The target is a bacterial glutaredoxin.

Target sequence: MKVKIYTTTYCGYCKRAKELFRSKGIEFEEIDVTNDEGQRKKLVDLTGKRTVPQIFINEKGIGGYDDLALLEESGELDKLLKS

Starting minibinder sequence: SSLSPATRAAIYNETQEIVQERVEAEIAAHGGKLSDDEIEKLGDRIFAEVEPKVFAKYAAKEAAQQ

The predicted pose of the binder on its target:
């Protein structure tokens, strides 16, 4: 199981997403795009979104913070993290 | 009891847009002299100010659609 999060240093929802994974004992790779124009363009190409966070679990994009929060509320996030 | 998925998405997207615009404006006003730590703290402060206002705006809109 591998979690990847695209972030900036000034993103409040990025901090919330990271805190959620930490609370579950899940390690994640953070890709900080604050000063990385190339990674920002790649993120838009991959997701269609200019916003962060953007979250990938086992290389599958699950979306942004709104998507993550819904998965957590429904219990589906825990299932994804155990697969 | 919770806001609709569409309303939550609108809150998150508008909040991120406003925060990004304001943080970038403050960085420019300081002539690029802010450290990464100062930029993070600035972002935290602006986010804490903006999100509740955006949330309240969209929560009121959803309630009015009853």
């Amino acid at each position: 199981m591998k979690v990847k999060i695209y972030t900036t240093t000034y993103c409040g929802y990025c901090k919330r997403a990271k805190e959620l994974f930490r609370s579950k004992g899940i390690e994640f790779e953070e890709i900080d795009v604050t000063n990385d124009e190339g990674q920002r363009k790649k993120l838009v190409d991959l997701t269609g979104k200019r916003t962060v966070p953007q979250i990938f679990i086992n290389e599958k994009g699950i979306g942004g913070y709104d998507d993550l929060a819904l998965l957590e509320e429904s219990g589906e996030l825990d299932k994804l993290l155990k697969s | 009891s919770s806001l609709s998925p569409a309303t939550r998405a609108a809150i998150y997207n508008e909040t991120q847009e406003i925060v990004q615009e304001r943080v970038e404006a403050e960085i420019a006003a300081h002539g690029g002299k802010l450290s990464d730590d100062e930029i993070e703290k600035l972002g935290d402060r602006i986010f804490a100010e903006v999100e509740p206002k955006v949330f309240a705006k969209y929560a009121a809109k959803e309630a009015a659609q009853q």

Nothing here comes from a measurement: every structure and every effect on binding is a computed prediction.

## Variant 1: Q to N at position 16

With Q to N at position 16, in the binder's first helix, predicted affinity stays about level with the starting design, which remains the baseline. Both side chains rest against target Y13 and hydrogen-bond to the backbone of target V52. N carries the same amide as Q on a shorter stem, and it still reaches its partner.

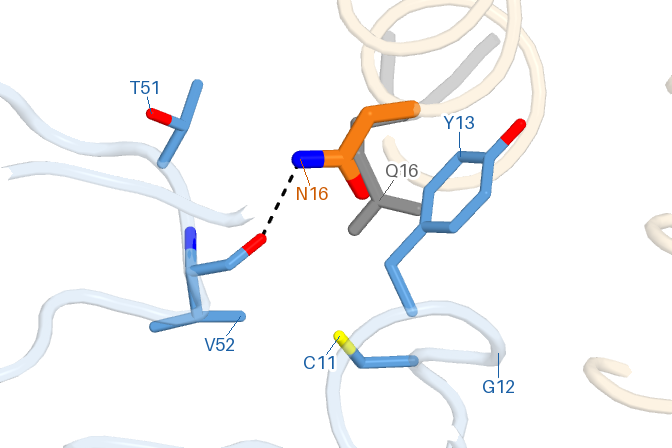
Q to N at position 16 near target Y13 and V52, with the old side chain in gray, the new one in orange and target residues in blue. Dashes in these pictures mark polar contacts in a single prediction; some don't hold up in repeat predictions, and the text doesn't count them.

## Variant 2: E to H at position 40

In the variant with E to H at position 40, in the second helix, predicted recognition of the target is poorer than in the baseline. E40 lies against target T9 and K15 and forms a salt bridge with K15, whereas H40 only grazes T9. Binder I39 picks up a contact with T9, but this apparently cannot replace the charge pair. E40 stays.

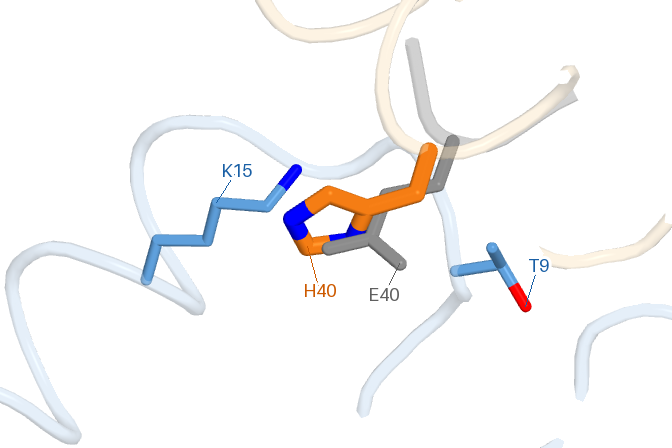
E to H at position 40, with target T9 and K15.

## Variant 3: F to L at position 47

The variant with F to L at position 47, in the second helix, is predicted to be a better binder than the baseline. F47 touches target G12, Y13 and R16, while the smaller L47 keeps only G12 and Y13.

Contacts also shift elsewhere. Binder A9 meets target L70, binder E17 meets target T51, and binder Q20 trades its contact with target Y10 for a hydrogen bond to the backbone of target V52. Binder P5 and E40 ease away from target L70 and T9, respectively. Removing the bulky ring may let the helices settle into a better fit. This variant becomes the baseline.

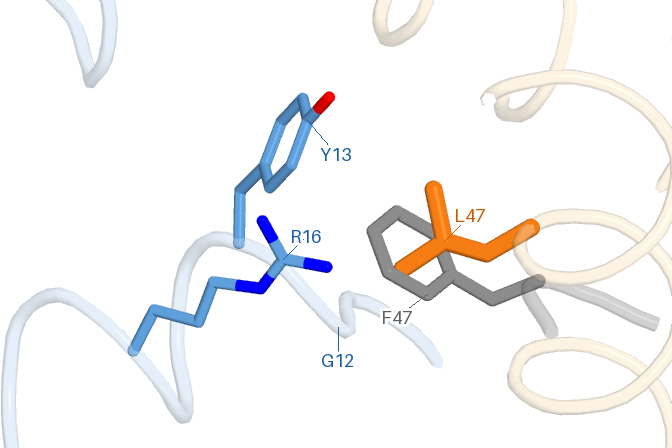
F to L at position 47, with target G12, Y13 and R16.

## Variant 4: Q to M at position 16

With Q to M at position 16, computed affinity falls below the baseline. M16 still leans on target Y13, but the hydrogen bond to the backbone of target V52 disappears. M is similar to Q in size and has no amide, which suggests that filling the space is not enough here. The mutation is dropped.

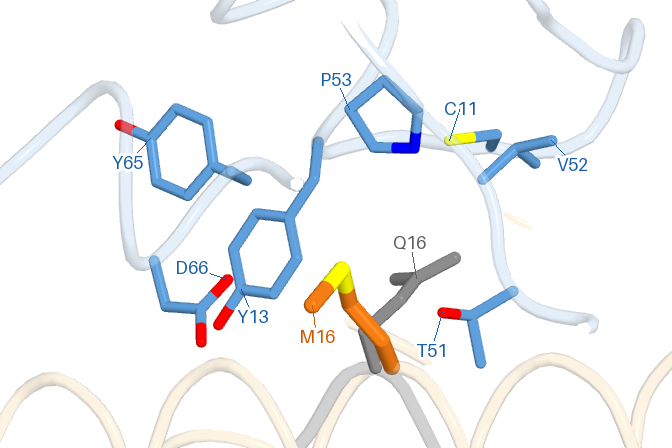
Q to M at position 16, with target residues including Y13, V52 and P53.

## Variant 5: I to F at position 39

With I to F at position 39, in the second helix, modelled recognition is poorer than in the baseline. I39 sits against target Y10, but the F ring meets target T9 instead. Packing is also lost between binder A9 and target D66, and between binder E40 and target K15. The rigid ring probably fits poorly beside Y10 and nudges the binder, and it is not carried forward.

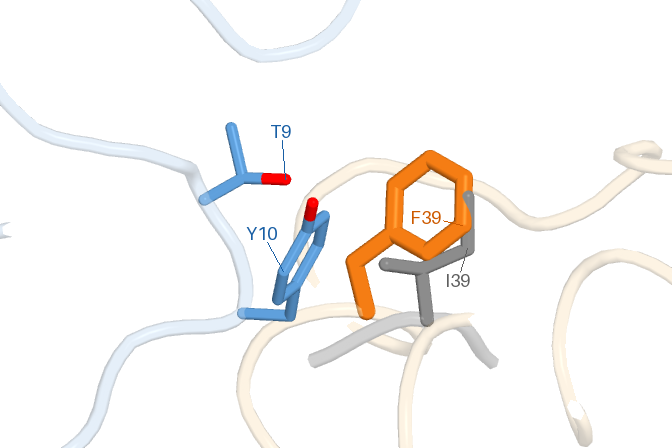
I to F at position 39, with target T9 and Y10.

## Variant 6: P to V at position 5

The variant with P to V at position 5, early in the first helix, is predicted to bind about as well as the baseline. P5 only brushes target L70 and E73. V5 makes firmer contact with L70, while binder A9 loses its contact with target D66. The gain and loss may cancel, and the baseline keeps P5.

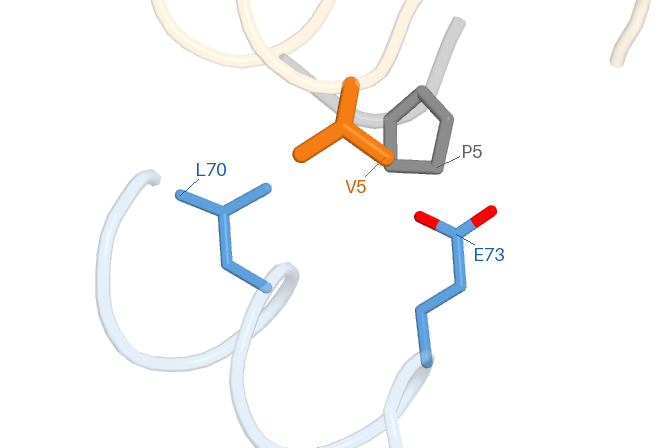
P to V at position 5, with target L70 and E73.

## Variant 7: Q to N at position 16, alongside L47

With Q to N at position 16, now in a binder carrying L47, predicted affinity improves over the baseline. As before, both amides touch target Y13 and hydrogen-bond to the backbone of target V52, so the contacts do not explain the gain.

The same mutation was neutral alongside F47. Perhaps the shorter side chain better suits the way the binder sits with L47. The effect of a mutation can depend on its background, so a neutral one can be worth revisiting. N16 joins L47 in the baseline.

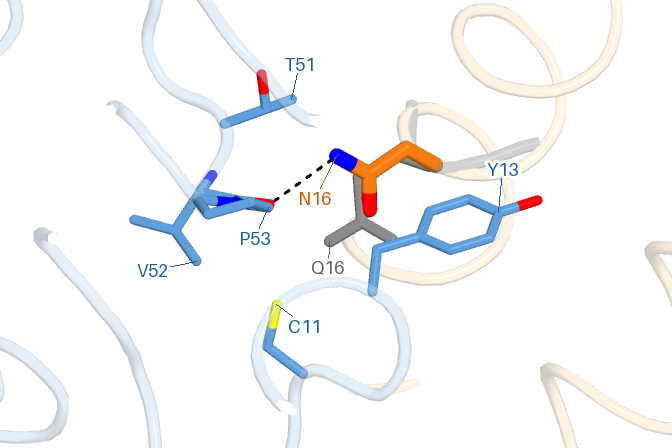
Q to N at position 16, with target residues including Y13, T51 and V52.

## Variant 8: N to R at position 16

In the variant with N to R at position 16, predicted recognition is far poorer than in the baseline. R16 reaches target Y13 and T51 but gives up the hydrogen bond to the backbone of target V52. Binder A9 and E17 also lose target L70 and T51, respectively, and binder Q20 loses a hydrogen bond to the backbone of target R50. The long, charged side chain seems to unseat much of the first helix. N16 stays.

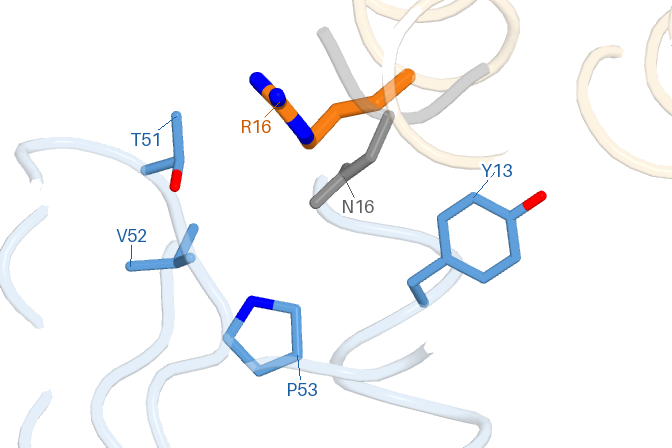
N to R at position 16, with target Y13, T51, V52 and P53.

## Variant 9: E to M at position 24

The variant with E to M at position 24, in the first helix, is predicted to be a far worse binder than the baseline. E24 lies against target Y10, hydrogen-bonds to it and forms a salt bridge with target R40. M24 preserves only the packing, so the carboxylate's polar interactions appear to be what matters. E24 is kept.

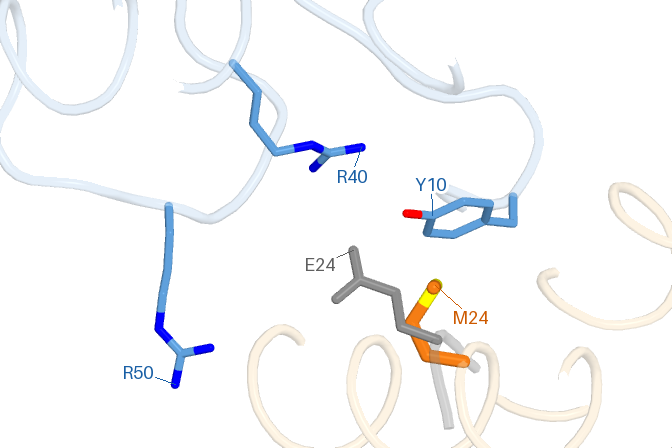
E to M at position 24, with target Y10, R40 and R50.

## Variant 10: N to E at position 16

With N to E at position 16, computed affinity drops far below the baseline. E16 touches target Y13, T51 and V52, yet makes no hydrogen bond to the V52 backbone. Unlike an amide, a carboxylate cannot donate a hydrogen bond, and burying its charge without a partner is probably costly. The baseline is unchanged.

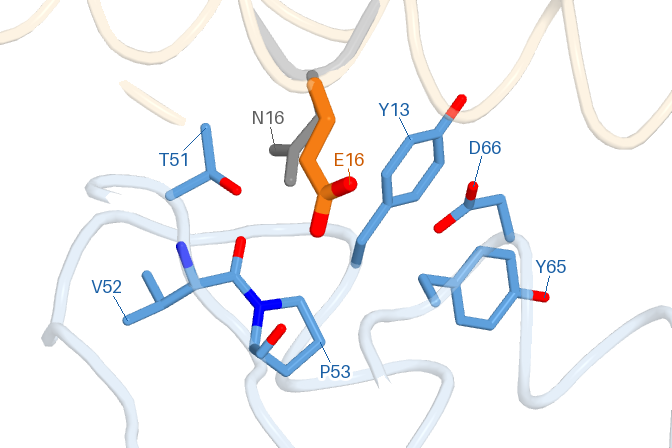
N to E at position 16, with target residues including Y13, T51 and V52.

## Variant 11: V to W at position 23

With V to W at position 23, in the first helix, modelled recognition is far poorer than in the baseline. Either side chain contacts target Y10, and the losses fall on other binder residues. E24 loses its hydrogen bond to Y10, Q20 its hydrogen bond to the backbone of target R50, and E17 its contact with target T51. The large indole likely crowds these partners apart, and V23 is retained.

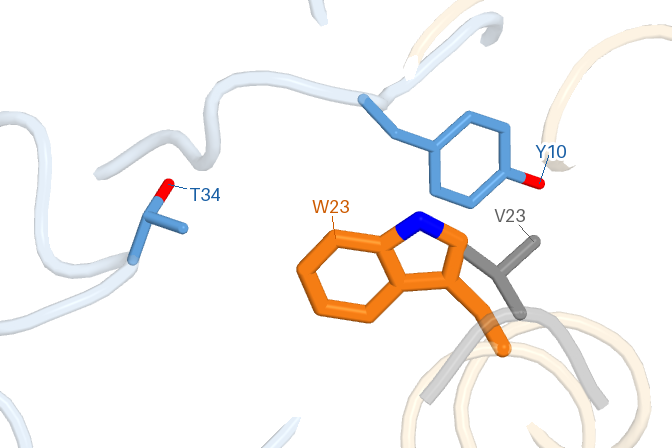
V to W at position 23, with target Y10 and T34.

## Variant 12: E to P at position 24

The variant with E to P at position 24 is expected to bind far more weakly than the baseline. Like M, P touches target Y10 but supplies neither the hydrogen bond to it nor the salt bridge with target R40. Binder A9, I27 and E40 also lose their packing against target L70, Y10 and K15, respectively. P lacks the backbone NH that a helix relies on, so distortion may account for these wider losses. The mutation is discarded.

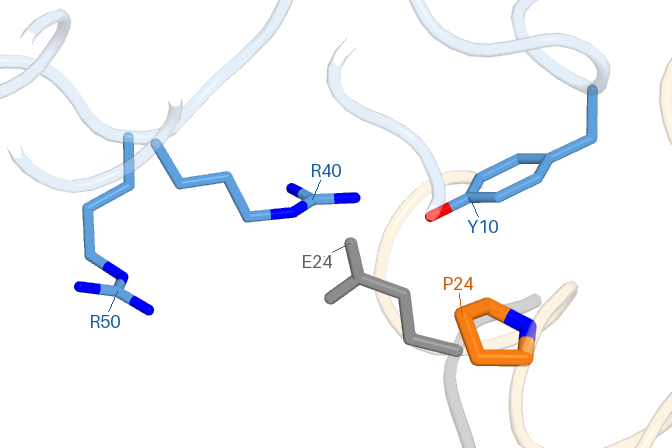
E to P at position 24, with target Y10, R40 and R50.

## Variant 13: E to S at position 51

With E to S at position 51, in the second helix, predicted affinity is greatly diminished versus the baseline. E51 rests against target Y13, hydrogen-bonds to it and pairs with the positive charge of target R16. The variant cannot be placed reliably on the target, so its contacts are unknown. A short, uncharged S is plausibly unable to do the same work. E51 stays.

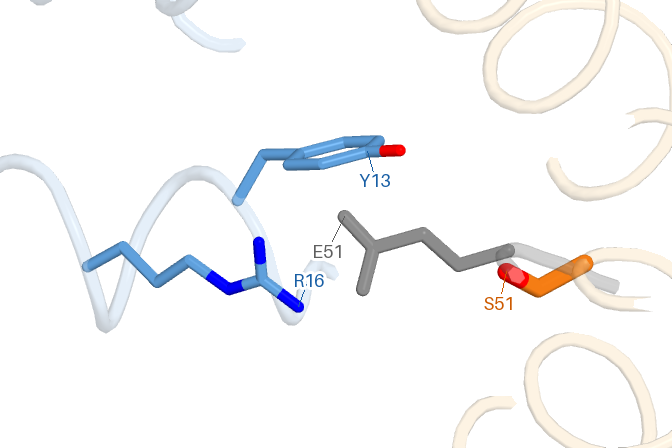
E to S at position 51, with target Y13 and R16.

## Variant 14: I to K at position 39

In the variant with I to K at position 39, predicted recognition improves over the baseline. K39 lies against target Y10, as I39 does, and no new salt bridge or hydrogen bond appears, so the contacts leave the gain unexplained. One possibility is that the flexible hydrocarbon stem of K fits along Y10, which F fails to do, while its charged tip stays in water. K39 enters the baseline.

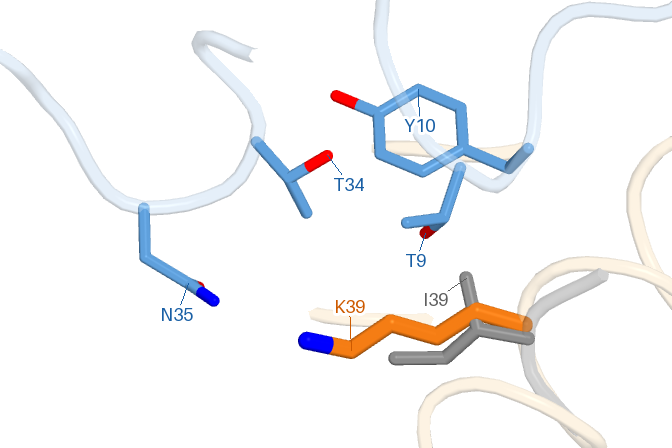
I to K at position 39, with target T9, Y10, T34 and N35.

## Variant 15: S to P at position 2

The variant with S to P at position 2, in the binder's N-terminal loop, is predicted to be about as good a binder as the baseline. Neither residue makes lasting contact with the target. Nearby, binder P5 gains a contact with target E73, to no evident benefit. S2 remains.

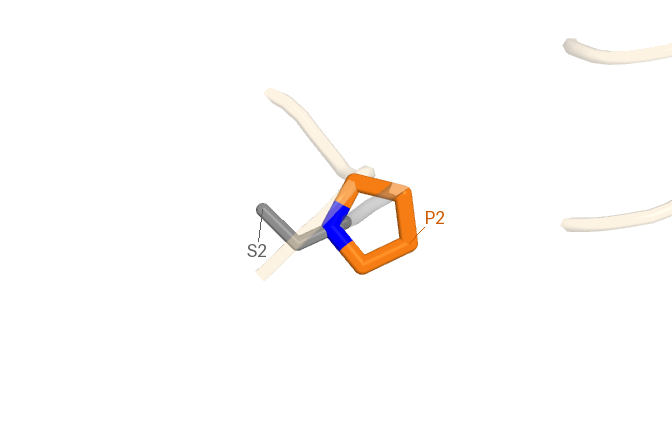
S to P at position 2, with no target residue near enough to be drawn.

## Variant 16: E to K at position 24

With E to K at position 24, computed affinity falls far below the baseline. The packing and hydrogen bond with target Y10 and the salt bridge with target R40 all vanish, and K24 finds no stable partner. Reversing the charge probably turns attraction to R40 into repulsion. E24 is kept.

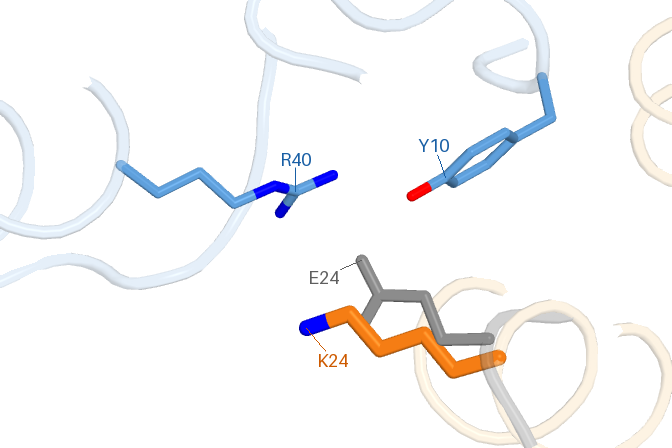
E to K at position 24, with target Y10 and R40.

## What the predictions favor

The best design combines F to L at position 47, Q to N at position 16 and I to K at position 39. It is predicted to bind far better than the starting design, and its interface is modelled with confidence.

Final sequence: SSLSPATRAAIYNETNEIVQERVEAEIAAHGGKLSDDEKEKLGDRILAEVEPKVFAKYAAKEAAQQ

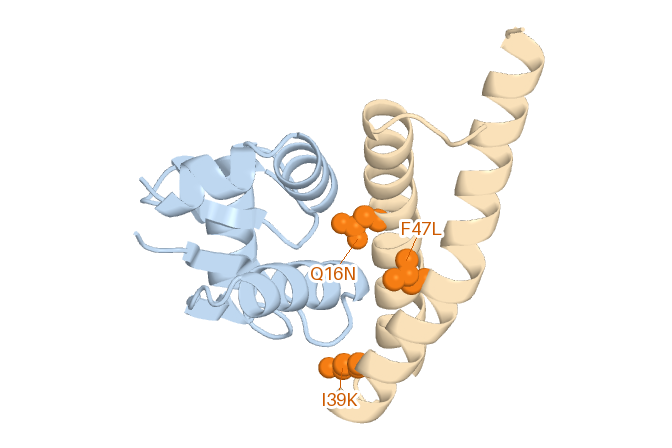
The final complex, with the target in pale blue, the binder in pale orange and the side chains that differ from the start as orange spheres.

The predictions favor a binder that surrounds target Y10 and Y13 and places acidic side chains opposite the nearby positive charges. Binder E24 links target Y10 and R40, and binder E51 links target Y13 and R16. Every replacement tried at either position is predicted to be very costly. Binder E40 and D44 pair with target K15, and E is preferred over H at position 40.

Around target Y13, the preferred binder residues are L rather than F at position 47 and an amide at position 16 that hydrogen-bonds to the backbone of target V52, with N the best tried once L47 is present. Around target Y10, they are a compact V at position 23 and a flexible K at position 39. Binder Y12, against target Y13, Y65, D66 and A69, and binder Q20, bonded to the backbone of target R50 and V52, also support the modelled interface, although no variant tests them.

The predictions argue against bulky rings at binder positions 23, 39 and 47, against M or a charged side chain at position 16, and against giving up the acids at positions 24, 40 and 51. Added packing does not appear to make up for a lost hydrogen bond or salt bridge at this site.